Designing a minibinder against Shouchella clausii peptide deformylase

Target, peptide deformylase from Shouchella clausii: MITMDDIVREGNPILRKVAEPVELPLTDEDKQTLVDMLEFIKNSQDPEIAEKYGLRPGVGLAAPQIGISKRLFAIHATDENGNLYSMGIANPKVVSHSVETNELENGEGCLSVDRDVPGLVPRRARLTITGVDHEGNDVRMRLRGYIAIVFQHELDHLDGIMFYDRIEGLEDPFKKPLPGFAL

Starting binder: GKRFRGKKFIWVTDENGKLLVGIHAFFRADGRVRLAFKGSGIIVIISADEYTELLELLEKIDADPRYKVKIKTPAF

Structure prediction before any mutation:
């Protein structure tokens, strides 16, 4: 079971490496790594499990963040229409992407970053990716919106890129959180 | 390009940490909020004003020592 103690934090050089492709067909070890990462994300979103084990809730995790420099990541999140993306992916590749970009209004956070880093992170509005899922099936996905932002965050981890590397120099007024529940 | 507010997780527990209400909130581009309730699977779409009212209610609940409210933004 992956816990927060397994999560590599910023400053560790593994987060700046370009991760290596894995063998295909996927080994049992690499499949198990994807399953374990996906389980962590699911556990982090379960309030009883997350509270019991002190998990920070997340929607994605890349293998470098658990000390494994391999081109593997996992996602567990719904898009804006309620479609669930719950999968591990090996050897992901971007086949095409839009020129247009989107961004999260309040910036991004990362399980490997223990501080708040404000700023807008430009992401491609749409992209098509290929890869192999945690069950060993070839996948090809057209991604947009929120889930495309999540996937691109994880893709960057495989190239040693942190979200704050992409923050543009444009100054935005900081959005103040609501009193009492400003999170 | 578009700006997305993203998601929040709203967890209400009793004093022993037992989950009483779990809500995944997705902030839509049209300003409405999609609430998905853990367990029941109920989905509702509410206005921004109704979401503000929900936050005010949650603040009152959190002030009661029988309950704990956590609102989390998920990391990527």
């Amino acid at each position: 079971m992956i816990t927060m103690d397994d999560i590599v934090r910023e400053g560790n050089p593994i987060l700046r490496k370009v991760a290596e492709p894995v063998e295909l067909p996927l080994t049992d070890e690499d499949k198990q790594t994807l399953v374990d990462m996906l389980e962590f994300i699911k556990n982090s979103q379960d309030p009883e499990i997350a509270e019991k084990y002190g998990l920070r809730p997340g929607v994605g995790l890349a293998a470098p963040q658990i000390g494994i420099s391999k081109r593997l990541f996992a996602i567990h999140a719904t898009d804006e229409n309620g479609n669930l993306y719950s999968m591990g992916i090996a050897n992901p590749k971007v086949v095409s992407h839009s020129v247009e970009t989107n961004e999260l209004e309040n910036g991004e956070g990362c399980l490997s970053v223990d501080r708040d880093v404000p700023g807008l992170v430009p992401r491609r509005a749409r992209l098509t990716i290929t890869g192999v899922d945690h069950e060993g099936n070839d996948v090809r996905m057209r991604l947009r919106g929120y889930i495309a932002i999540v996937f691109q965050h994880e893709l960057d981890h495989l190239d040693g890129i942190m979200f704050y590397d992409r923050i543009e120099g444009l100054e935005d007024p900081f959005k103040k959180p609501l009193p009492g529940f400003a999170l | 390009g578009k700006r997305f507010r993203g998601k929040k997780f709203i967890w209400v527990t009793d004093e022993n940490g037992k989950l009483l209400v779990g809500i995944h909130a997705f902030f839509r581009a049209d300003g409405r909020v999609r609430l998905a309730f853990k367990g029941s699977g109920i989905i509702v779409i509410i206005s921004a004003d109704e979401y503000t009212e929900l936050l005010e209610l949650l603040e009152k609940i959190d002030a009661d020592p029988r309950y704990k409210v956590k609102i989390k933004t998920p990391a990527f």

All structures and binding outcomes here are computed predictions, and none comes from an experiment.

1. Problem: Can you say whether, after F76->Y, the binder is predicted to attach to the target better than before? Solution: No, about as before. The binder's last residue sits among the target's V59, L104, Y146, V150 and H153, with a backbone hydrogen bond to G109. Tyrosine keeps these contacts and adds hydrogen bonds to target Y146 and, through its backbone, H153, but loses touch with E108 and I149. The polar gains may simply offset the lost packing. The starting binder remains the parent sequence, on which the next mutant is built.

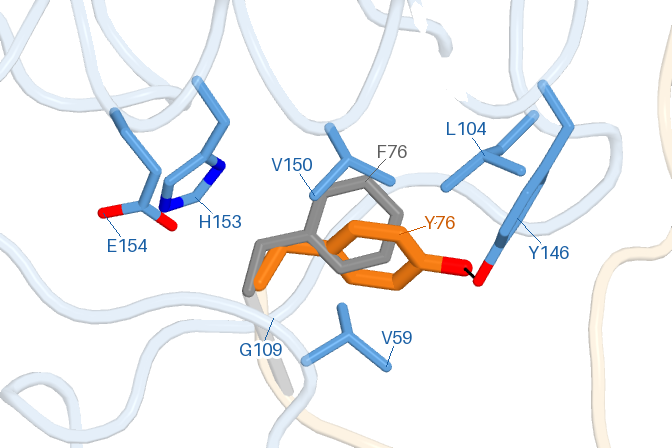
F76->Y among target V59, L104, G109, Y146, V150 and H153, with the old side chain in gray, the new one in orange and target residues in blue. Here and below, any dashes link polar atoms that lie close in one sampled model; only those that persist from model to model count as bonds in the text.

2. Problem: Does F76->L reduce the binder's predicted affinity for the target? Solution: No, it raises it. Leucine keeps the backbone bond to target G109 and still lies against L104, E108 and H153, while giving up the ring's contacts with V59, Y146, I149 and V150. A smaller, more flexible nonpolar side chain may settle here with less strain, although the contacts alone do not explain the gain. L76 enters the parent sequence.

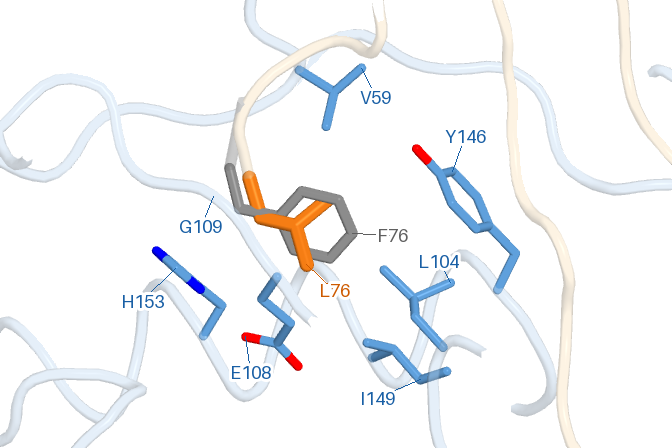
F76->L with target V59, L104, E108, G109, Y146, I149 and H153.

3. Problem: Determine whether predicted binding rises after L19->M. Solution: No, it stays flat. From this binder loop, methionine touches target P47 and E48 just as leucine does, so one nonpolar side chain seems to stand in for the other. Elsewhere, binder P74 loses contact with target P57. The parent sequence keeps L19.

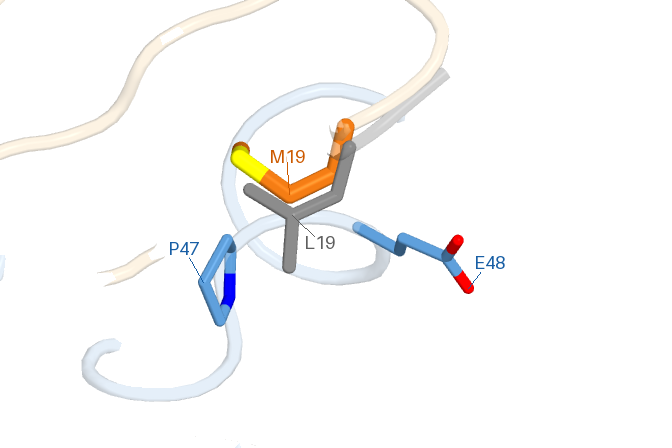
L19->M beside target P47 and E48.

4. Problem: Would you expect the binder to attach better after K70->T? Solution: No, it is predicted to attach less well. K70, on the binder's sixth strand, rests against target E51 and forms a salt bridge with it, whereas the short, neutral threonine makes no lasting target contact. Binder W11 also loses target P57, and binder H24 loses target Q45. The cost could come from the local loss or from these more distant ones, and this mutant cannot separate them. K70 stays.

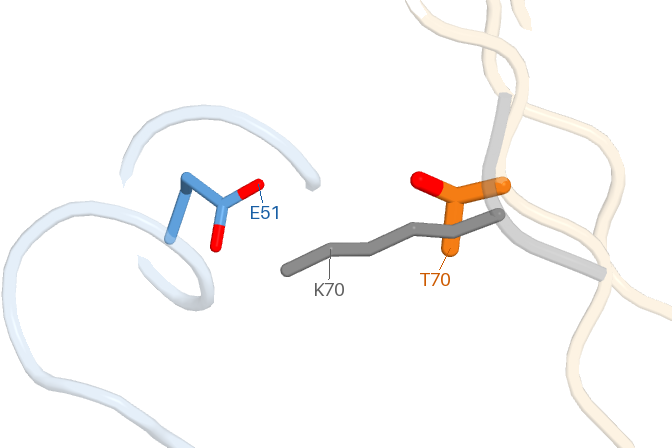
K70->T with target E51.

5. Problem: Does K70->E reduce the binder's modelled affinity? Solution: No, it leaves it about as it is. The salt bridge to target E51 disappears again, and a negative charge now sits near that glutamate, which would ordinarily be unfavorable. Losing the bridge is therefore unlikely to be the whole reason that threonine fares worse; the contacts lost elsewhere in that mutant may matter more. With no gain from glutamate, the parent sequence keeps K70.

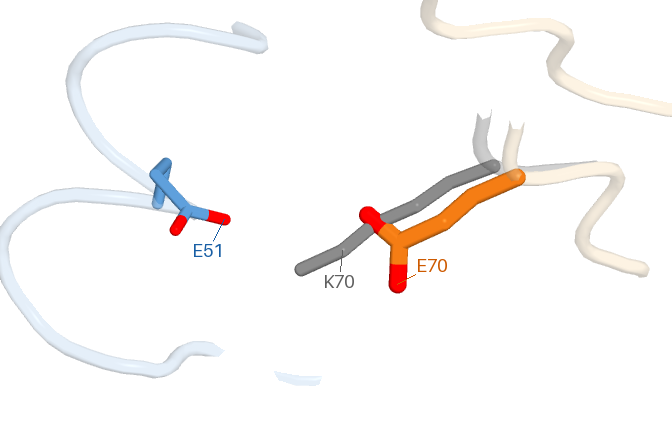
K70->E with target E51.

6. Problem: Determine whether computed binding rises after L19->H. Solution: Yes, it rises. Histidine meets the same target residues as leucine and methionine, P47 and E48. Its flat, polar ring may be a better match for a patch that pairs a proline with an acidic side chain. Binder R28 also gains a hydrogen bond to the backbone of target E80, so part of the benefit could be indirect. H19 joins L76 in the parent sequence.

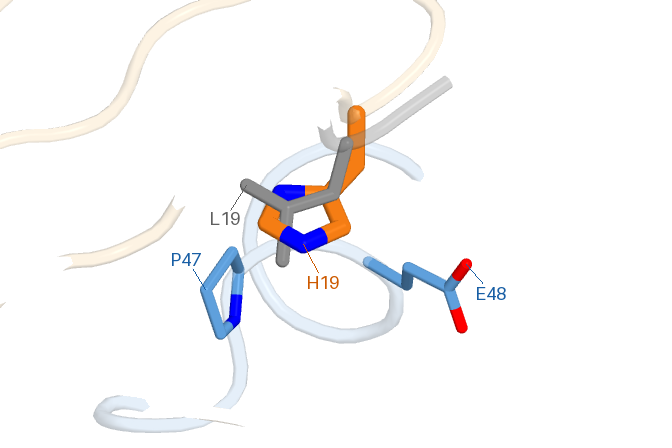
L19->H beside target P47 and E48.

7. Problem: Can you say whether the modelled binder attaches better after R3->K/F4->Y/F9->Y? Solution: No, it is predicted to attach about as before. K3 still touches target E103 and E105 but lacks arginine's salt bridge to E103. Y4 preserves the backbone pairing with those residues and trades contact with target I149 for a hydrogen bond to R144. Y9, like F9, lies against target Q45 and P57. Hydrogen bonds from binder K2 to target N102 and from binder H24 to target Q45 are lost. These conservative changes may each be neutral or may cancel out, and none is kept.

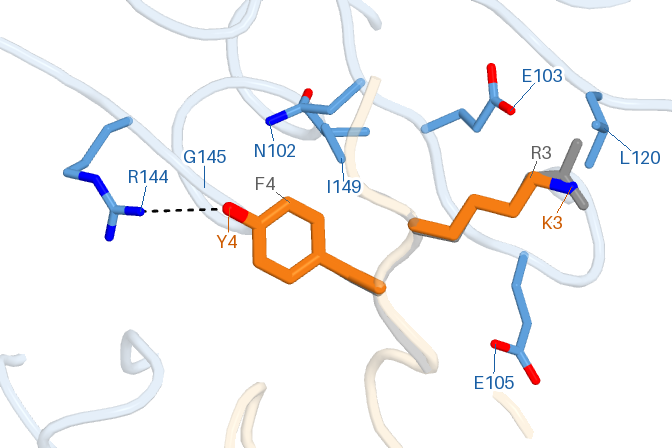
R3->K/F4->Y with target N102, E103, E105, R144, G145 and I149.

8. Problem: Does L76->K reduce the binder's predicted affinity? Solution: Yes, it reduces it greatly. Lysine retains the contacts with target L104, E108 and H153 and the backbone bond to G109, and it even reaches V150. However, a backbone bond to target G60, which L76 makes in the current parent sequence, is gone. The likely difficulty is the cost of stripping water from a charged group in a largely nonpolar pocket, which fits the better showing of the uncharged leucine, phenylalanine and tyrosine. L76 stays.

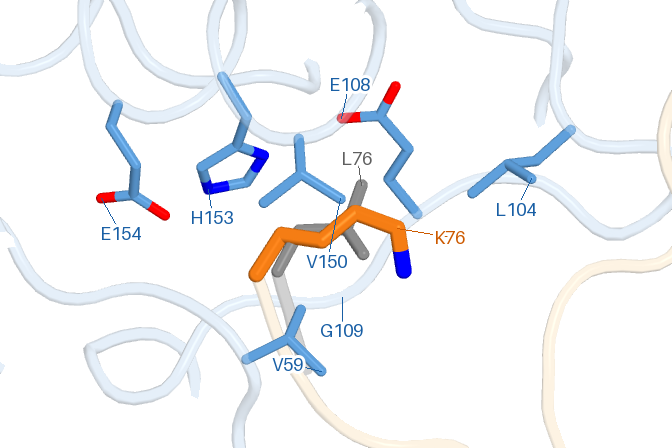
L76->K among target V59, L104, E108, G109, V150, H153 and E154.

9. Problem: Determine whether predicted binding rises after R3->M/R34->V/P74->L. Solution: No, it falls sharply. M3 gains contact with target L120 but cannot form the salt bridge to E103. R34 only grazes target T78 and G82, and V34 has no consistent partner. L74 keeps proline's contacts with target G58 and V59 and adds Q45 and P57. Although binder F4 and R5 gain contacts, binder K7 loses a hydrogen bond to target T78, and binder W11 parts from target Q45 and A50. Proline may be needed to hold the binder's tail in shape, but no single change can be blamed here. The parent sequence is unchanged.

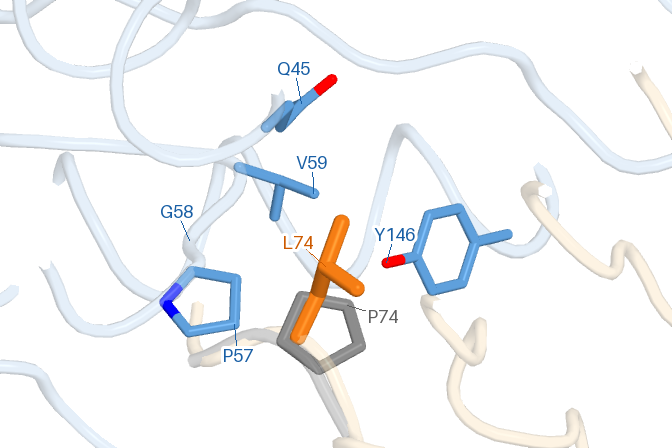
P74->L with target Q45, P57, G58, V59 and Y146.

10. Problem: Does K7->E reduce the binder's computed affinity? Solution: No, it leaves it much the same. On the binder's second strand, lysine hydrogen-bonds to target T78 and leans on Y146. Glutamate bonds to target Y146 instead and also touches A77. Binder F4 picks up target E80 and Y146, and binder F26 picks up T78, while binder R3 and H24 lose target E105 and Q45, respectively. The exchange appears roughly even, and the parent sequence keeps K7.

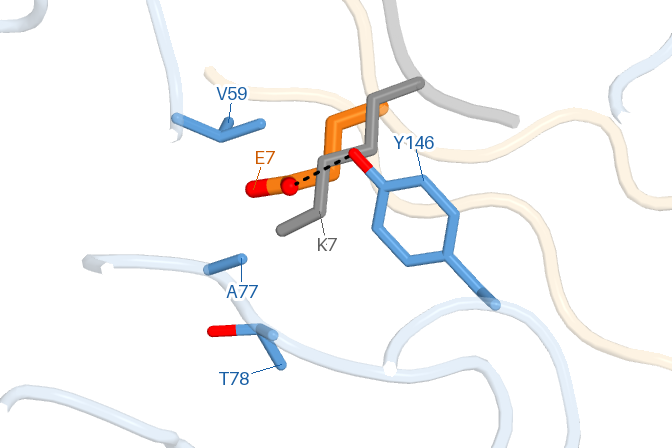
K7->E with target V59, A77, T78 and Y146.

11. Problem: Would you expect the binder to attach better after K7->E/F26->V/K38->Y? Solution: Yes, it is predicted to attach better. E7 now hydrogen-bonds to both target Y146 and the backbone of T78. The bulky F26 lies against target D79, E80 and Y146, whereas the small V26 touches T78. K38 meets only target P47, but Y38 spreads across D46, P47 and E48 and hydrogen-bonds to both acidic residues. Elsewhere, binder A29 gains a backbone bond to target E80, binder F4 exchanges target I149 for E80 and Y146, and binder R3 and F9 lose target E105 and P57, respectively. Since K7->E alone is neutral, the gain probably needs one or both of the other changes, perhaps in concert with E7. All three enter the parent sequence.

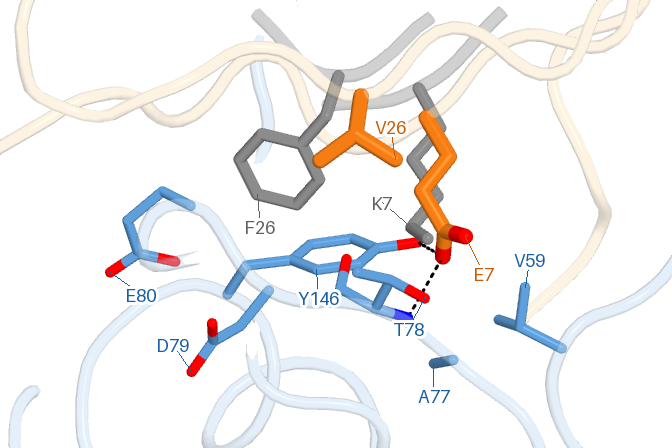
K7->E/F26->V with target A77, T78, D79, E80 and Y146.

12. Problem: Determine whether modelled binding rises after R5->H. Solution: No, it stays flat. Either side chain rests against target E105 from this binder loop. With histidine present, the nearby binder R3 forms a salt bridge to E105, which may make up for the positive charge removed. The parent sequence keeps R5.

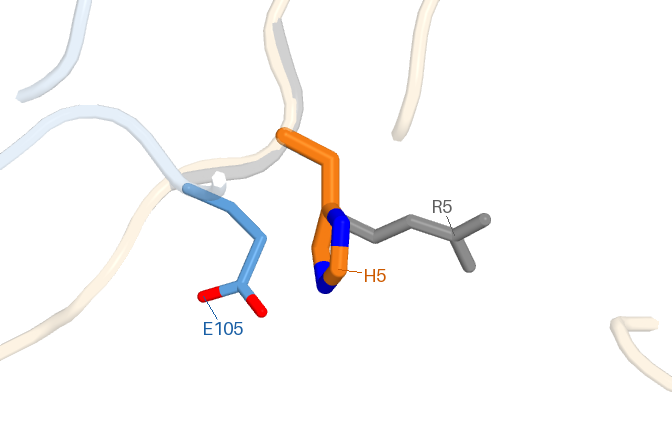
R5->H beside target E105.

13. Problem: Can you say whether the binder is predicted to attach better after Y38->H? Solution: No, about as before. Histidine keeps the contact with target P47 and the hydrogen bond to E48, but it covers less of the patch and no longer engages D46. This suggests that the bond to D46 is dispensable and that a smaller polar ring can serve. Y38 stays.

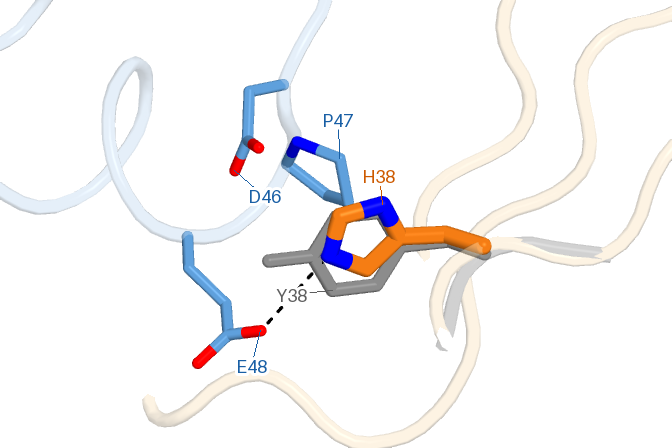
Y38->H with target D46, P47 and E48.

14. Problem: Does F9->T/F27->N/P74->F reduce the binder's predicted affinity? Solution: Yes, it reduces it by a large margin. F9 sits against target Q45, which T9 hardly reaches, and position 27 only brushes target E80 with either side chain. F74 adds target Q45 to proline's contacts with P57, G58 and V59. Binder R5 gains a salt bridge to target E105, but binder W11 loses target Q45 and P57, and binder L76 loses target V150. As in mutant 9, a larger residue at 74 reaches Q45 while W11 leaves it. That hints at crowding or a reshaped tail, though neither mutant isolates the proline. None of these changes is kept.

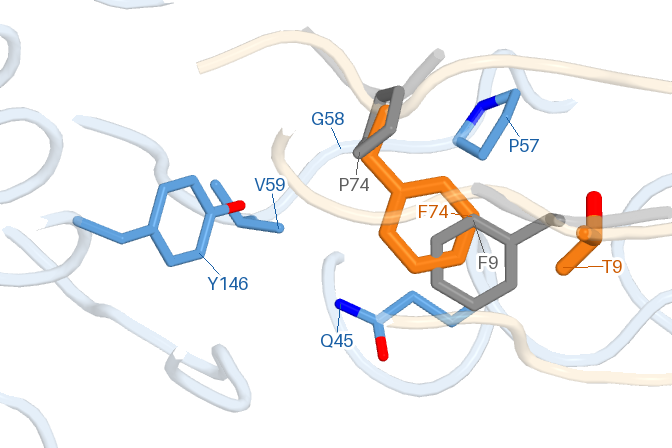
F9->T/P74->F with target Q45, P57, G58, V59 and Y146.

15. Problem: Determine whether computed binding rises after G1->T. Solution: No, it stays flat. Glycine at the binder's N-terminus only skims target E100, T101 and N102. Threonine makes firmer contact with target N102 and E103, but binder K2 loses its backbone hydrogen bond to N102, which may cancel the benefit. The parent sequence keeps G1.

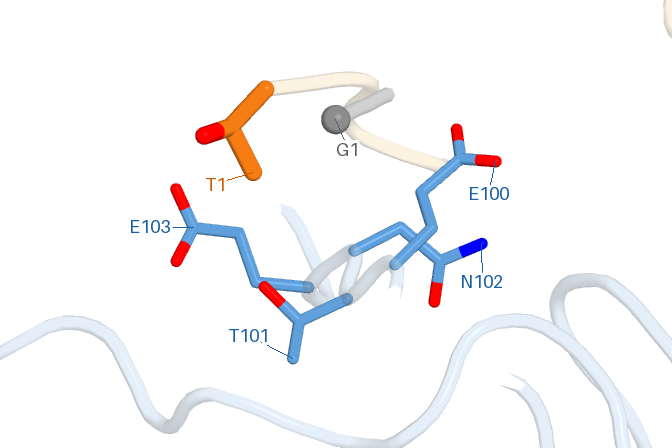
G1->T with target E100, T101, N102 and E103.

The best design overall is mutant 11. It carries K7->E/L19->H/F26->V/K38->Y/F76->L and is predicted to bind far better than the starting binder, with a confidently modelled interface.

Final binder: GKRFRGEKFIWVTDENGKHLVGIHAVFRADGRVRLAFYGSGIIVIISADEYTELLELLEKIDADPRYKVKIKTPAL

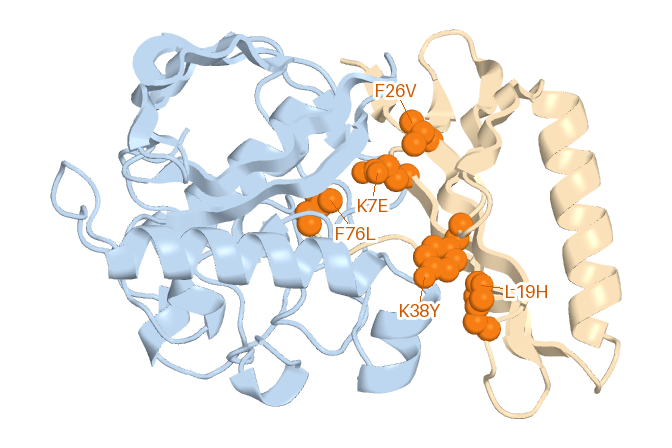
The whole final complex, with the target in pale blue, the binder in pale orange and the side chains that differ from the start as orange spheres.

The predictions favor a binder that holds this target through backbone hydrogen bonds at both ends of its chain. Binder K2 and F4 pair with the target stretch from N102 to E105, while binder A75 and L76 bond to target P57, V59 and G109. Position 76 calls for an uncharged side chain, with leucine preferred to the aromatic rings. Proline is the safest choice at 74, alongside the aromatic binder residues F9 and W11, which together cover target Q45, P47, A50 and P57.

Between the ends, the predictions favor polar rings facing the target's D46, P47 and E48: histidine at binder position 19, and tyrosine or histidine at 38. Near target T78 and Y146, they favor a hydrogen-bonding E7 with a small V26, a pairing whose benefit is seen only together with Y38. Binder positions 1 and 5 tolerate the alternatives tried.

The predictions argue against lysine at binder position 76 and threonine at 70, where lysine and glutamate both serve. With less certainty about the cause, they also argue against bulky replacements for P74. Extra contacts alone are a poor guide to predicted affinity, so judge each change also by what it displaces elsewhere, especially around binder W11.